Editing a nanobody against a CaMKII association-domain protein

The starting design is a nanobody (VHH) of 121 residues, modelled against a calcium/calmodulin-dependent protein kinase II (CaMKII) association-domain protein from Planctomycetota. All structures and changes in binding described here are computed, and none has been measured.

Target sequence: MPDSRNHETEIIELTRQLVESIVHSDWETYTQLCSEDLTAYEPEANGHLVKGMAFHKHYFDMQNASPYANATTTLSSPSVRMMGEKAAVIAYVRLTQRVGSDNKSTTSSTQETRVWQQIDDVWKHVHFHRT

Starting nanobody: QVQLVESGGGSVQAGGSLRLSCAASGVTFSDYSMGWFRQAPGKQREFVAAISKDGGNTYYADSVKGRFTITRDNAKNTMYLQMDSLKPEDTAVYYCNALRLVGPNIVESYWGQGTQVTVSS

Co-folded model of the target and the binder:
Amino acid sequence: MPDSRNHETEIIELTRQLVESIVHSDWETYTQLCSEDLTAYEPEANGHLVKGMAFHKHYFDMQNASPYANATTTLSSPSVRMMGEKAAVIAYVRLTQRVGSDNKSTTSSTQETRVWQQIDDVWKHVHFHRT
Amino acid sequence: QVQLVESGGGSVQAGGSLRLSCAASGVTFSDYSMGWFRQAPGKQREFVAAISKDGGNTYYADSVKGRFTITRDNAKNTMYLQMDSLKPEDTAVYYCNALRLVGPNIVESYWGQGTQVTVSS
Repeated sequence: MPDSRNHETEIIELTRQLVESIVHSDWETYTQLCSEDLTAYEPEANGHLVKGMAFHKHYFDMQNASPYANATTTLSSPSVRMMGEKAAVIAYVRLTQRVGSDNKSTTSSTQETRVWQQIDDVWKHVHFHRT
Repeated sequence: QVQLVESGGGSVQAGGSLRLSCAASGVTFSDYSMGWFRQAPGKQREFVAAISKDGGNTYYADSVKGRFTITRDNAKNTMYLQMDSLKPEDTAVYYCNALRLVGPNIVESYWGQGTQVTVSS
């Protein structure tokens, strides 16, 4: 049986890759990591559940056109709970920082929970909740 | 005060068309991406369509792609949703949404009160 610690490290690394894809508006990597029927709660949808990828494409393009593109992000204190060998939930605080064109830094902190599931032996991001 | 006011809802038979409008006031309209969500009775509100602030990009839920067209007229502070080939499944209250980023991972959003669309078979 695989070592539980190896799976937890894998989930953290997958989440890091996912968040990097968001921060850099890397849609190709994001869609490779996500299930097509991804569900989410996020502030942009004001507490309503969104399903599928179209709303997230909208967000990526909005972010890419903003003065907040190319922010630095950190996953603080990630906690992974394996649910058997083929599912996991990860929770962490996401810190996002950007120095704007006026040399003033802008920092945000959000709580994020993401669910990963192995589908056809590939880990896919299937649900998240972001505040 | 920011207000988003939807109009153009009504009843049509399946296969028909409607055009919804969302008029905005109290904001610099061209700073906001605009969108439509809808809510059928007993269901969660779901995303329908969105349009970038300059109108250059549009986004559609799979269930409406090819049938609905979102547009905006920044000179009139108004967004539109053309709904063609309507189905009974499109019956819902349709809500206008305005959205922009105001910091890294920080959003500002506003919602309208909704307009009813009813599609009979």

Residues are numbered sequentially along each chain, not by an antibody scheme. The nanobody meets the target with its framework as well as its CDR2 and CDR3 loops. In the framework, F37 rests against target A45 and F55, and F47 against target A54 and F55. Binder Q44, R45 and W111 lie along a target loop, at L49, H48 and N46 respectively. CDR2 faces a helical stretch, where binder A50 touches target H58, and binder Y59 lies against target K57, H58 and D61, with a hydrogen bond to D61.

CDR3 covers the rest of the site. Its L99 touches target E44 and M62, L101 touches target M62, Q63 and Y68, and the backbone of V102 hydrogen-bonds to target Y68. Binder P104, N105 and I106 reach the target's strands, and V107 returns to target P43 and E44.

Each step edits the best design so far, called the template, and is compared with it.

1. S109N. Predicted affinity rises. Binder S109, in CDR3, has no lasting contact with the target, whereas the asparagine hydrogen-bonds to the backbone of target P43 and E44. Backbone groups in a loop often lack partners within their own protein, and an asparagine amide reaches farther than a serine hydroxyl. That extra reach probably turns an idle position into a useful one. N109 is carried forward in the new template.

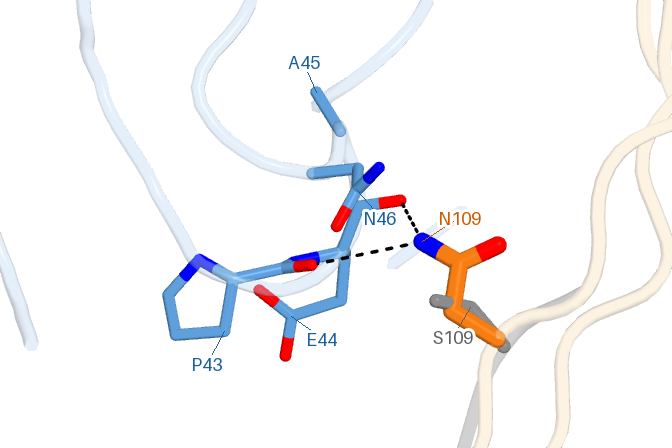
Binder edit S109N beside target P43, E44, A45 and N46, with the old side chain in gray, the new one in orange and target residues in blue. Only one of the repeated predictions is pictured each time, with dashes for its possible hydrogen bonds; the discussion ignores those that don't recur across predictions.

2. L101P. Predicted affinity stays about level. At this CDR3 position, proline keeps leucine's contact with target M62 and Y68 and exchanges Q63 for S66. Elsewhere, binder W111 picks up target A45, while binder V107 loses target P43. Proline is shorter than leucine and restricts the backbone, but the loop appears to accept it, and the gains and losses may simply cancel. The template keeps L101.

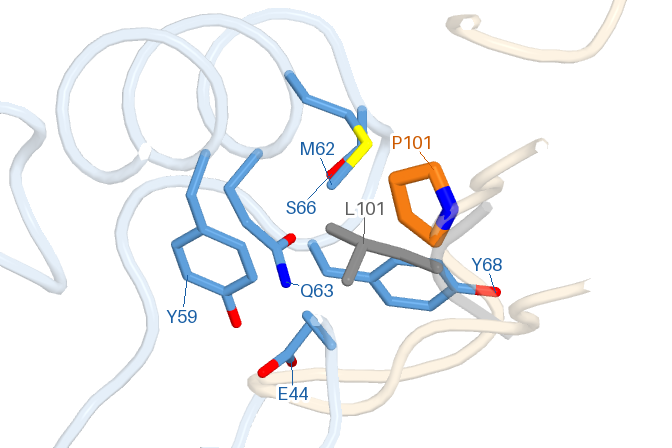
Binder edit L101P with target E44, Y59, M62, Q63, S66 and Y68.

3. L99W. Predicted affinity falls sharply. In the template, this CDR3 leucine sits against target E44 and M62. With tryptophan, the nanobody cannot be placed reliably on the target, so there are no new contacts to explain the result. One possibility is that the loop, with its present neighbouring residues, cannot arrange itself around the much larger indole ring. The edit is set aside.

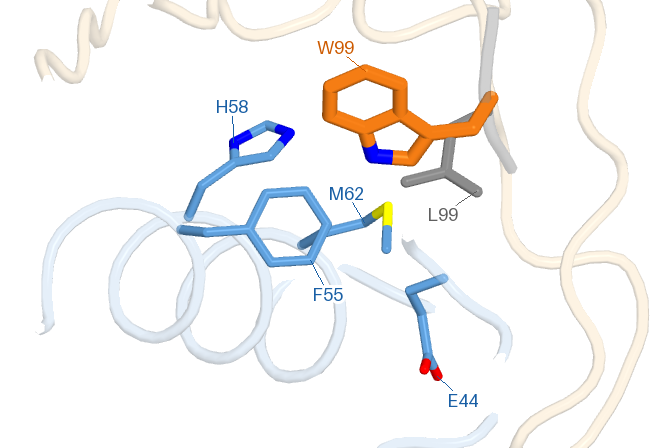
Binder edit L99W with target E44, F55, H58 and M62.

4. L99W+R100K+L101P. Predicted affinity rises. Binder W99 keeps leucine's contacts with target E44 and M62, extends to F55 and H58, and hydrogen-bonds to the E44 backbone. An indole suits such a site, offering a broad face to aromatic and methionine side chains and an NH to a backbone carbonyl. Binder R100 only grazes target M62, and K100 has no lasting contact. P101 touches target M62 and S66, giving up leucine's Q63 and Y68. Elsewhere, binder P104 gains target R98, binder W111 gains target A45, and binder V107 trades target P43 for M62.

Tryptophan alone is strongly unfavorable and proline alone is neutral, so these edits do not simply add up. The proline, the lysine or both may shape the loop so that the ring fits. All three edits enter the template.

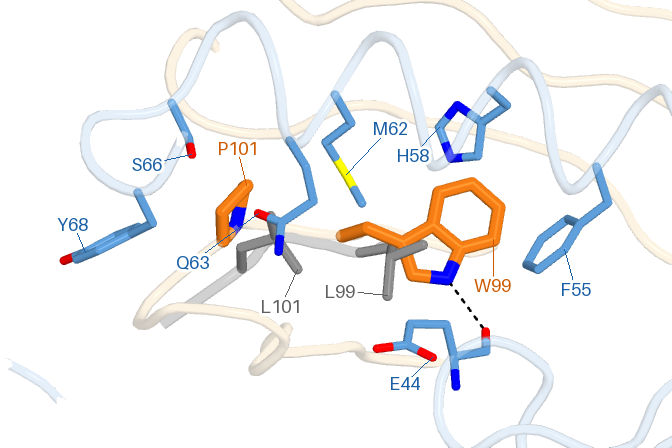
Binder edits L99W and L101P with target E44, F55, H58, M62, Q63, S66 and Y68.

5. Y59F+P101A+V107I. A large fall in predicted affinity follows, and no dependable model of the complex emerges. Phenylalanine lacks the hydroxyl with which binder Y59 presumably bonds to target D61. Alanine frees the backbone where binder P101 meets target M62 and S66. Isoleucine adds bulk where binder V107 fits against target E44, Y59 and M62. Each edit looks modest, and any of them could contribute, but their effects cannot be separated here. None is kept.

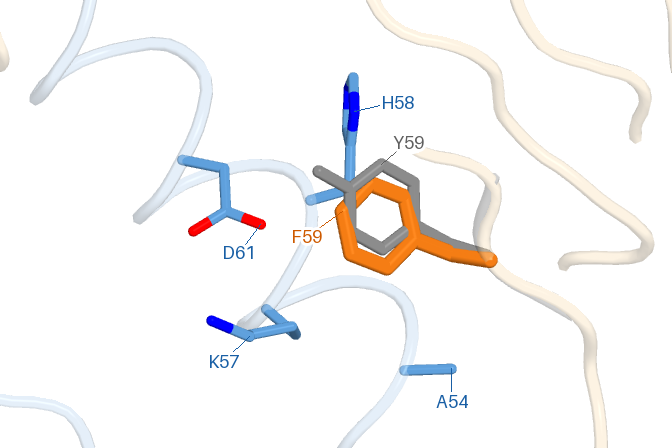
Binder edit Y59F, with the variant laid onto the template's pose, beside target A54, K57, H58 and D61.

6. P104Q. Predicted affinity falls steeply. Binder P104, in CDR3, nestles among target Y68, T96, R98, T106 and T107, and its backbone hydrogen-bonds to target S108. The glutamine variant has no trustworthy placement. Proline's compact ring probably both fills this spot and holds the loop in shape, which a flexible polar side chain would do poorly. The template is unchanged.

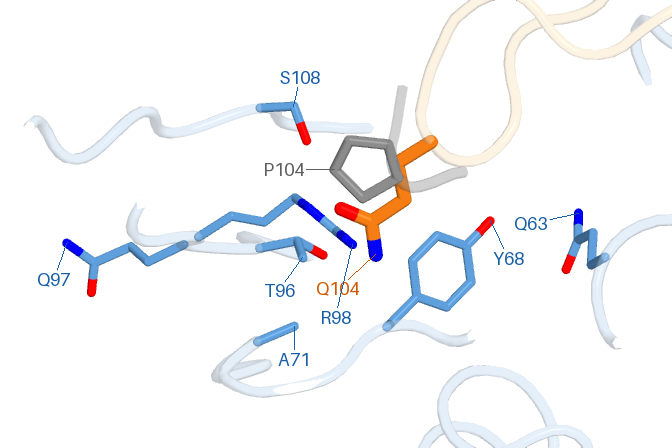
Binder edit P104Q with target Q63, Y68, A71, T96, Q97, R98 and S108.

7. W99L. Predicted affinity falls. Leucine still touches target E44 and M62, but the contacts with F55 and H58 disappear, as does tryptophan's hydrogen bond to the E44 backbone. Binder N109 gains a bond to that backbone, evidently without making up the difference. Because K100 and P101 remain, this reversal isolates position 99: with these neighbours, the predictions prefer tryptophan, likely for its wider coverage and its hydrogen bond. W99 stays.

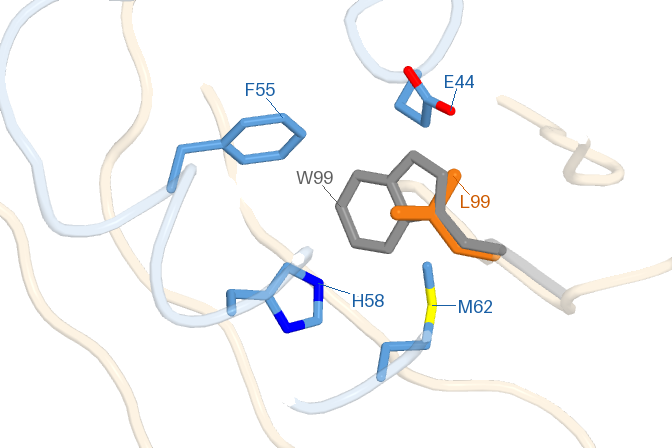
Binder edit W99L with target E44, F55, H58 and M62.

8. Y59Q. The result is a sharp fall in predicted affinity. The binder's CDR2 tyrosine lays its ring along target K57 and H58 and hydrogen-bonds to D61, while the glutamine variant finds no convincing position on the target. Glutamine can form hydrogen bonds too, which suggests that polarity is not enough and that the ring's flat surface, or its placement of the hydroxyl, matters. The template retains Y59.

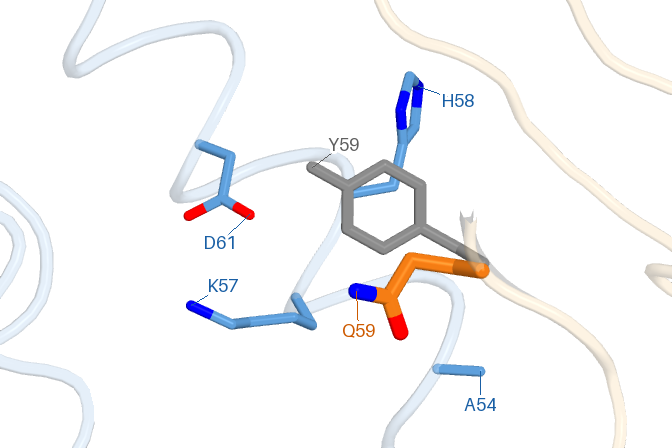
Binder edit Y59Q, with the variant laid onto the template's pose, beside target A54, K57, H58 and D61.

9. A50H. Predicted affinity falls far below the template's. Binder A50, in CDR2, meets target H58 with only a methyl group for a side chain, and binder Y59 and W99 gather around that same histidine. The variant's placement is too uncertain to read contacts from, but an imidazole ring plausibly has no room here. Alanine is kept.

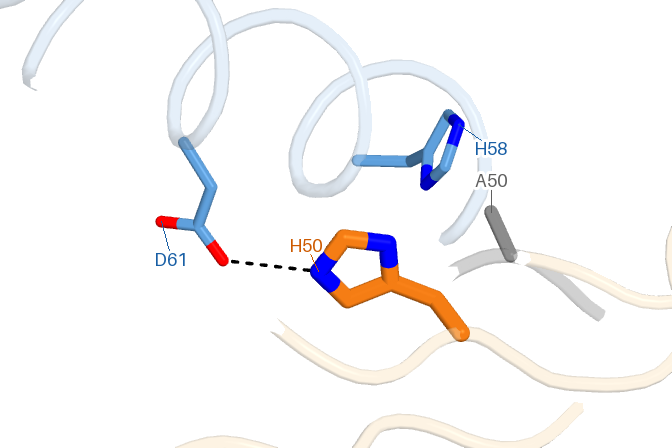
Binder edit A50H with target H58 and D61.

10. V102I+N105D+N109Y. Predicted affinity falls with these CDR3 edits. Binder I102 preserves the backbone hydrogen bond to target Y68. Binder N105 hydrogen-bonds to target Y59 and R130 and touches T96; aspartate keeps the Y59 bond and forms a salt bridge with target R94, but lets go of R130 and T96. Binder Y109 retains the bond to the target P43 backbone and adds contact with P43 and E44. Binder P104 also loses target T96.

A new salt bridge and a larger side chain thus guarantee nothing. The lost contacts, or the cost of stripping water from a charge, may outweigh them, though no single edit can be blamed. The template stands.

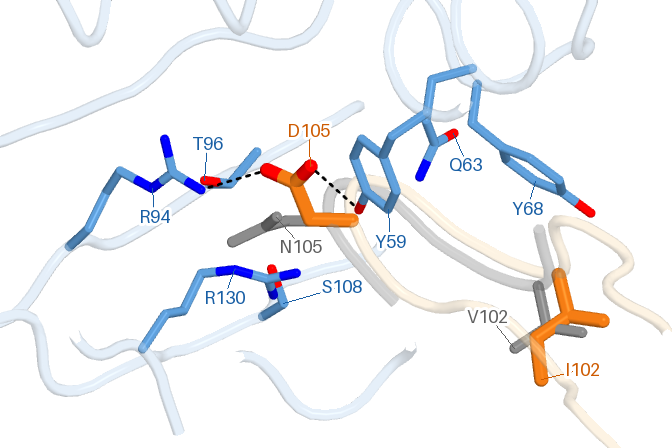
Binder edits N105D and V102I with target Y59, Q63, Y68, R94, T96, S108 and R130.

11. S33I+A50K+K53L. Predicted affinity falls heavily. In the template, binder S33 of CDR1 only brushes target H58 and M62, and binder K53 of CDR2 scarcely reaches target A65, while A50 sits directly against target H58. The variant yields no reliable complex. A long, charged lysine at position 50 could crowd the site, as proposed for histidine in step 9, but the other two edits may share responsibility. All three are dropped.

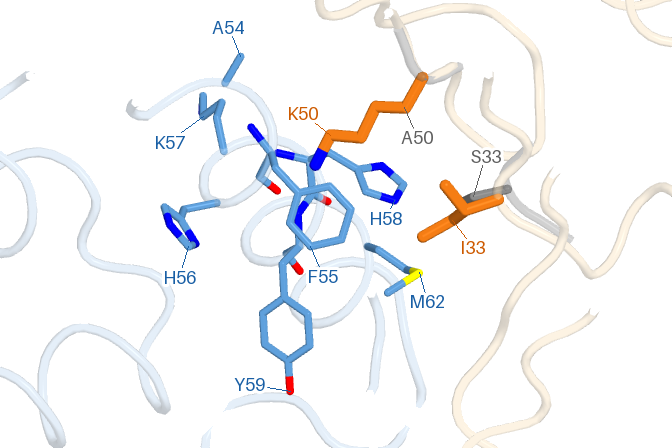
Binder edits A50K and S33I, with the variant laid onto the template's pose, beside target A54, F55, H56, K57, H58, Y59 and M62.

12. P104K. Predicted affinity falls by a wide margin. Lysine gives up proline's seat against target Y68 and the strands, along with the backbone bond to S108. It instead touches target A71 and makes a backbone hydrogen bond to R98. Binder N105 gains a backbone bond to target Q63, and binder V102 loses its bond to target Y68. Changes this widespread suggest that the tip of CDR3 has shifted into a poorer arrangement. P104 remains in the template.

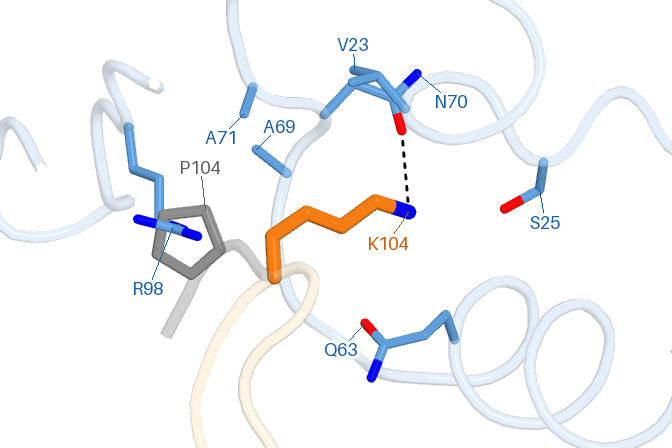
Binder edit P104K with target V23, S25, Q63, A69, N70, A71 and R98.

13. P104N. There is a steep fall in predicted affinity. Proline's fit against the target strands gives way to a complex too uncertain to interpret. Asparagine is closer to proline in size than glutamine or lysine, and it is common in turns, so excess length alone is unlikely to explain the losses at this position. The missing ring is a more consistent explanation. The edit is not carried forward.

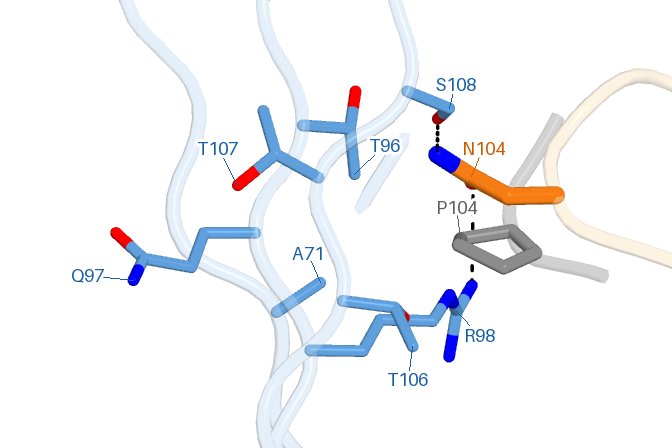
Binder edit P104N with target A71, T96, Q97, R98, T106, T107 and S108.

14. P104E. Predicted affinity again falls sharply. Binder P104 touches target R98, with which a glutamate could in principle pair, but the variant settles into no credible binding position. Positive, negative and neutral polar replacements all fare badly, pointing to proline's shape, rigidity or nonpolar surface more than to charge. The template keeps its proline.

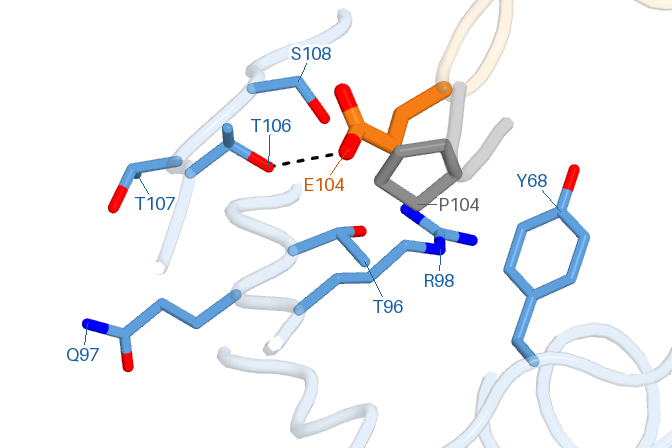
Binder edit P104E with target Y68, T96, Q97, R98, T106, T107 and S108.

15. V102I. Predicted affinity is essentially unchanged. Both residues hydrogen-bond to target Y68 through the binder's backbone, so an extra side-chain carbon probably has little to affect. This also suggests that the fall in step 10 comes from N105D, N109Y or the combination, and not from V102I by itself. Valine stays.

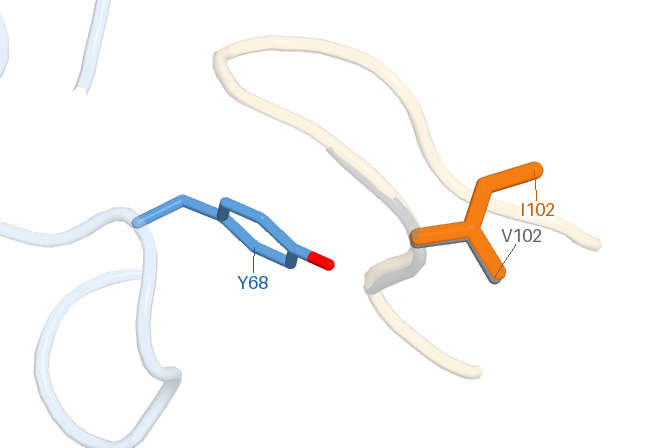
Binder edit V102I with target Y68.

The best design overall is the template from step 4, which carries L99W+R100K+L101P+S109N. Its predicted affinity is far above that of the starting design, and its interface is modelled with confidence.

Final nanobody: QVQLVESGGGSVQAGGSLRLSCAASGVTFSDYSMGWFRQAPGKQREFVAAISKDGGNTYYADSVKGRFTITRDNAKNTMYLQMDSLKPEDTAVYYCNAWKPVGPNIVENYWGQGTQVTVSS

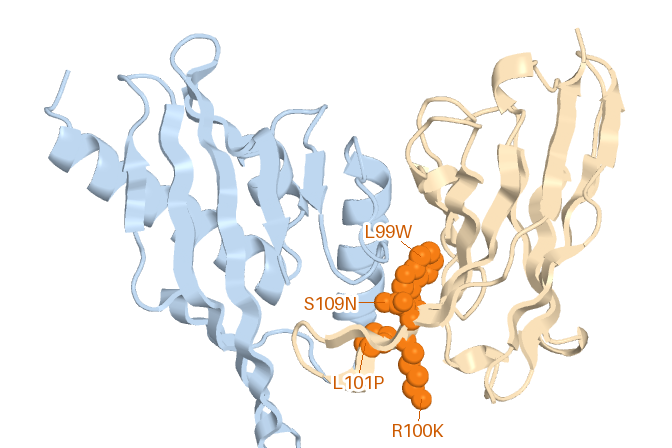
The whole final complex, with the target in pale blue, the binder in pale orange and the side chains that differ from the start as orange spheres.

Against this target, the predictions favor a CDR3 that links the target's P43–E44 loop, its helical face at F55, H58 and M62, and its strands around T96 and S108. On the binder, they favor asparagine at 109 to reach the target backbone, and tryptophan at 99 when K100 and P101 accompany it. Proline is strongly preferred at 104 over every replacement tried. Position 102 bonds through its backbone and accepts valine or isoleucine. N105 and V107 are well connected in the model, though neither is edited alone.

In CDR2, the predictions favor a small residue at 50 and tyrosine at 59, both against target H58. Framework F37, R45, F47 and W111 complete the modelled interface, with their importance untested. The changes to avoid, as computed, are polar or charged side chains at 104, bulk at 50, glutamine in place of the tyrosine at 59, and tryptophan at 99 without the neighbouring edits.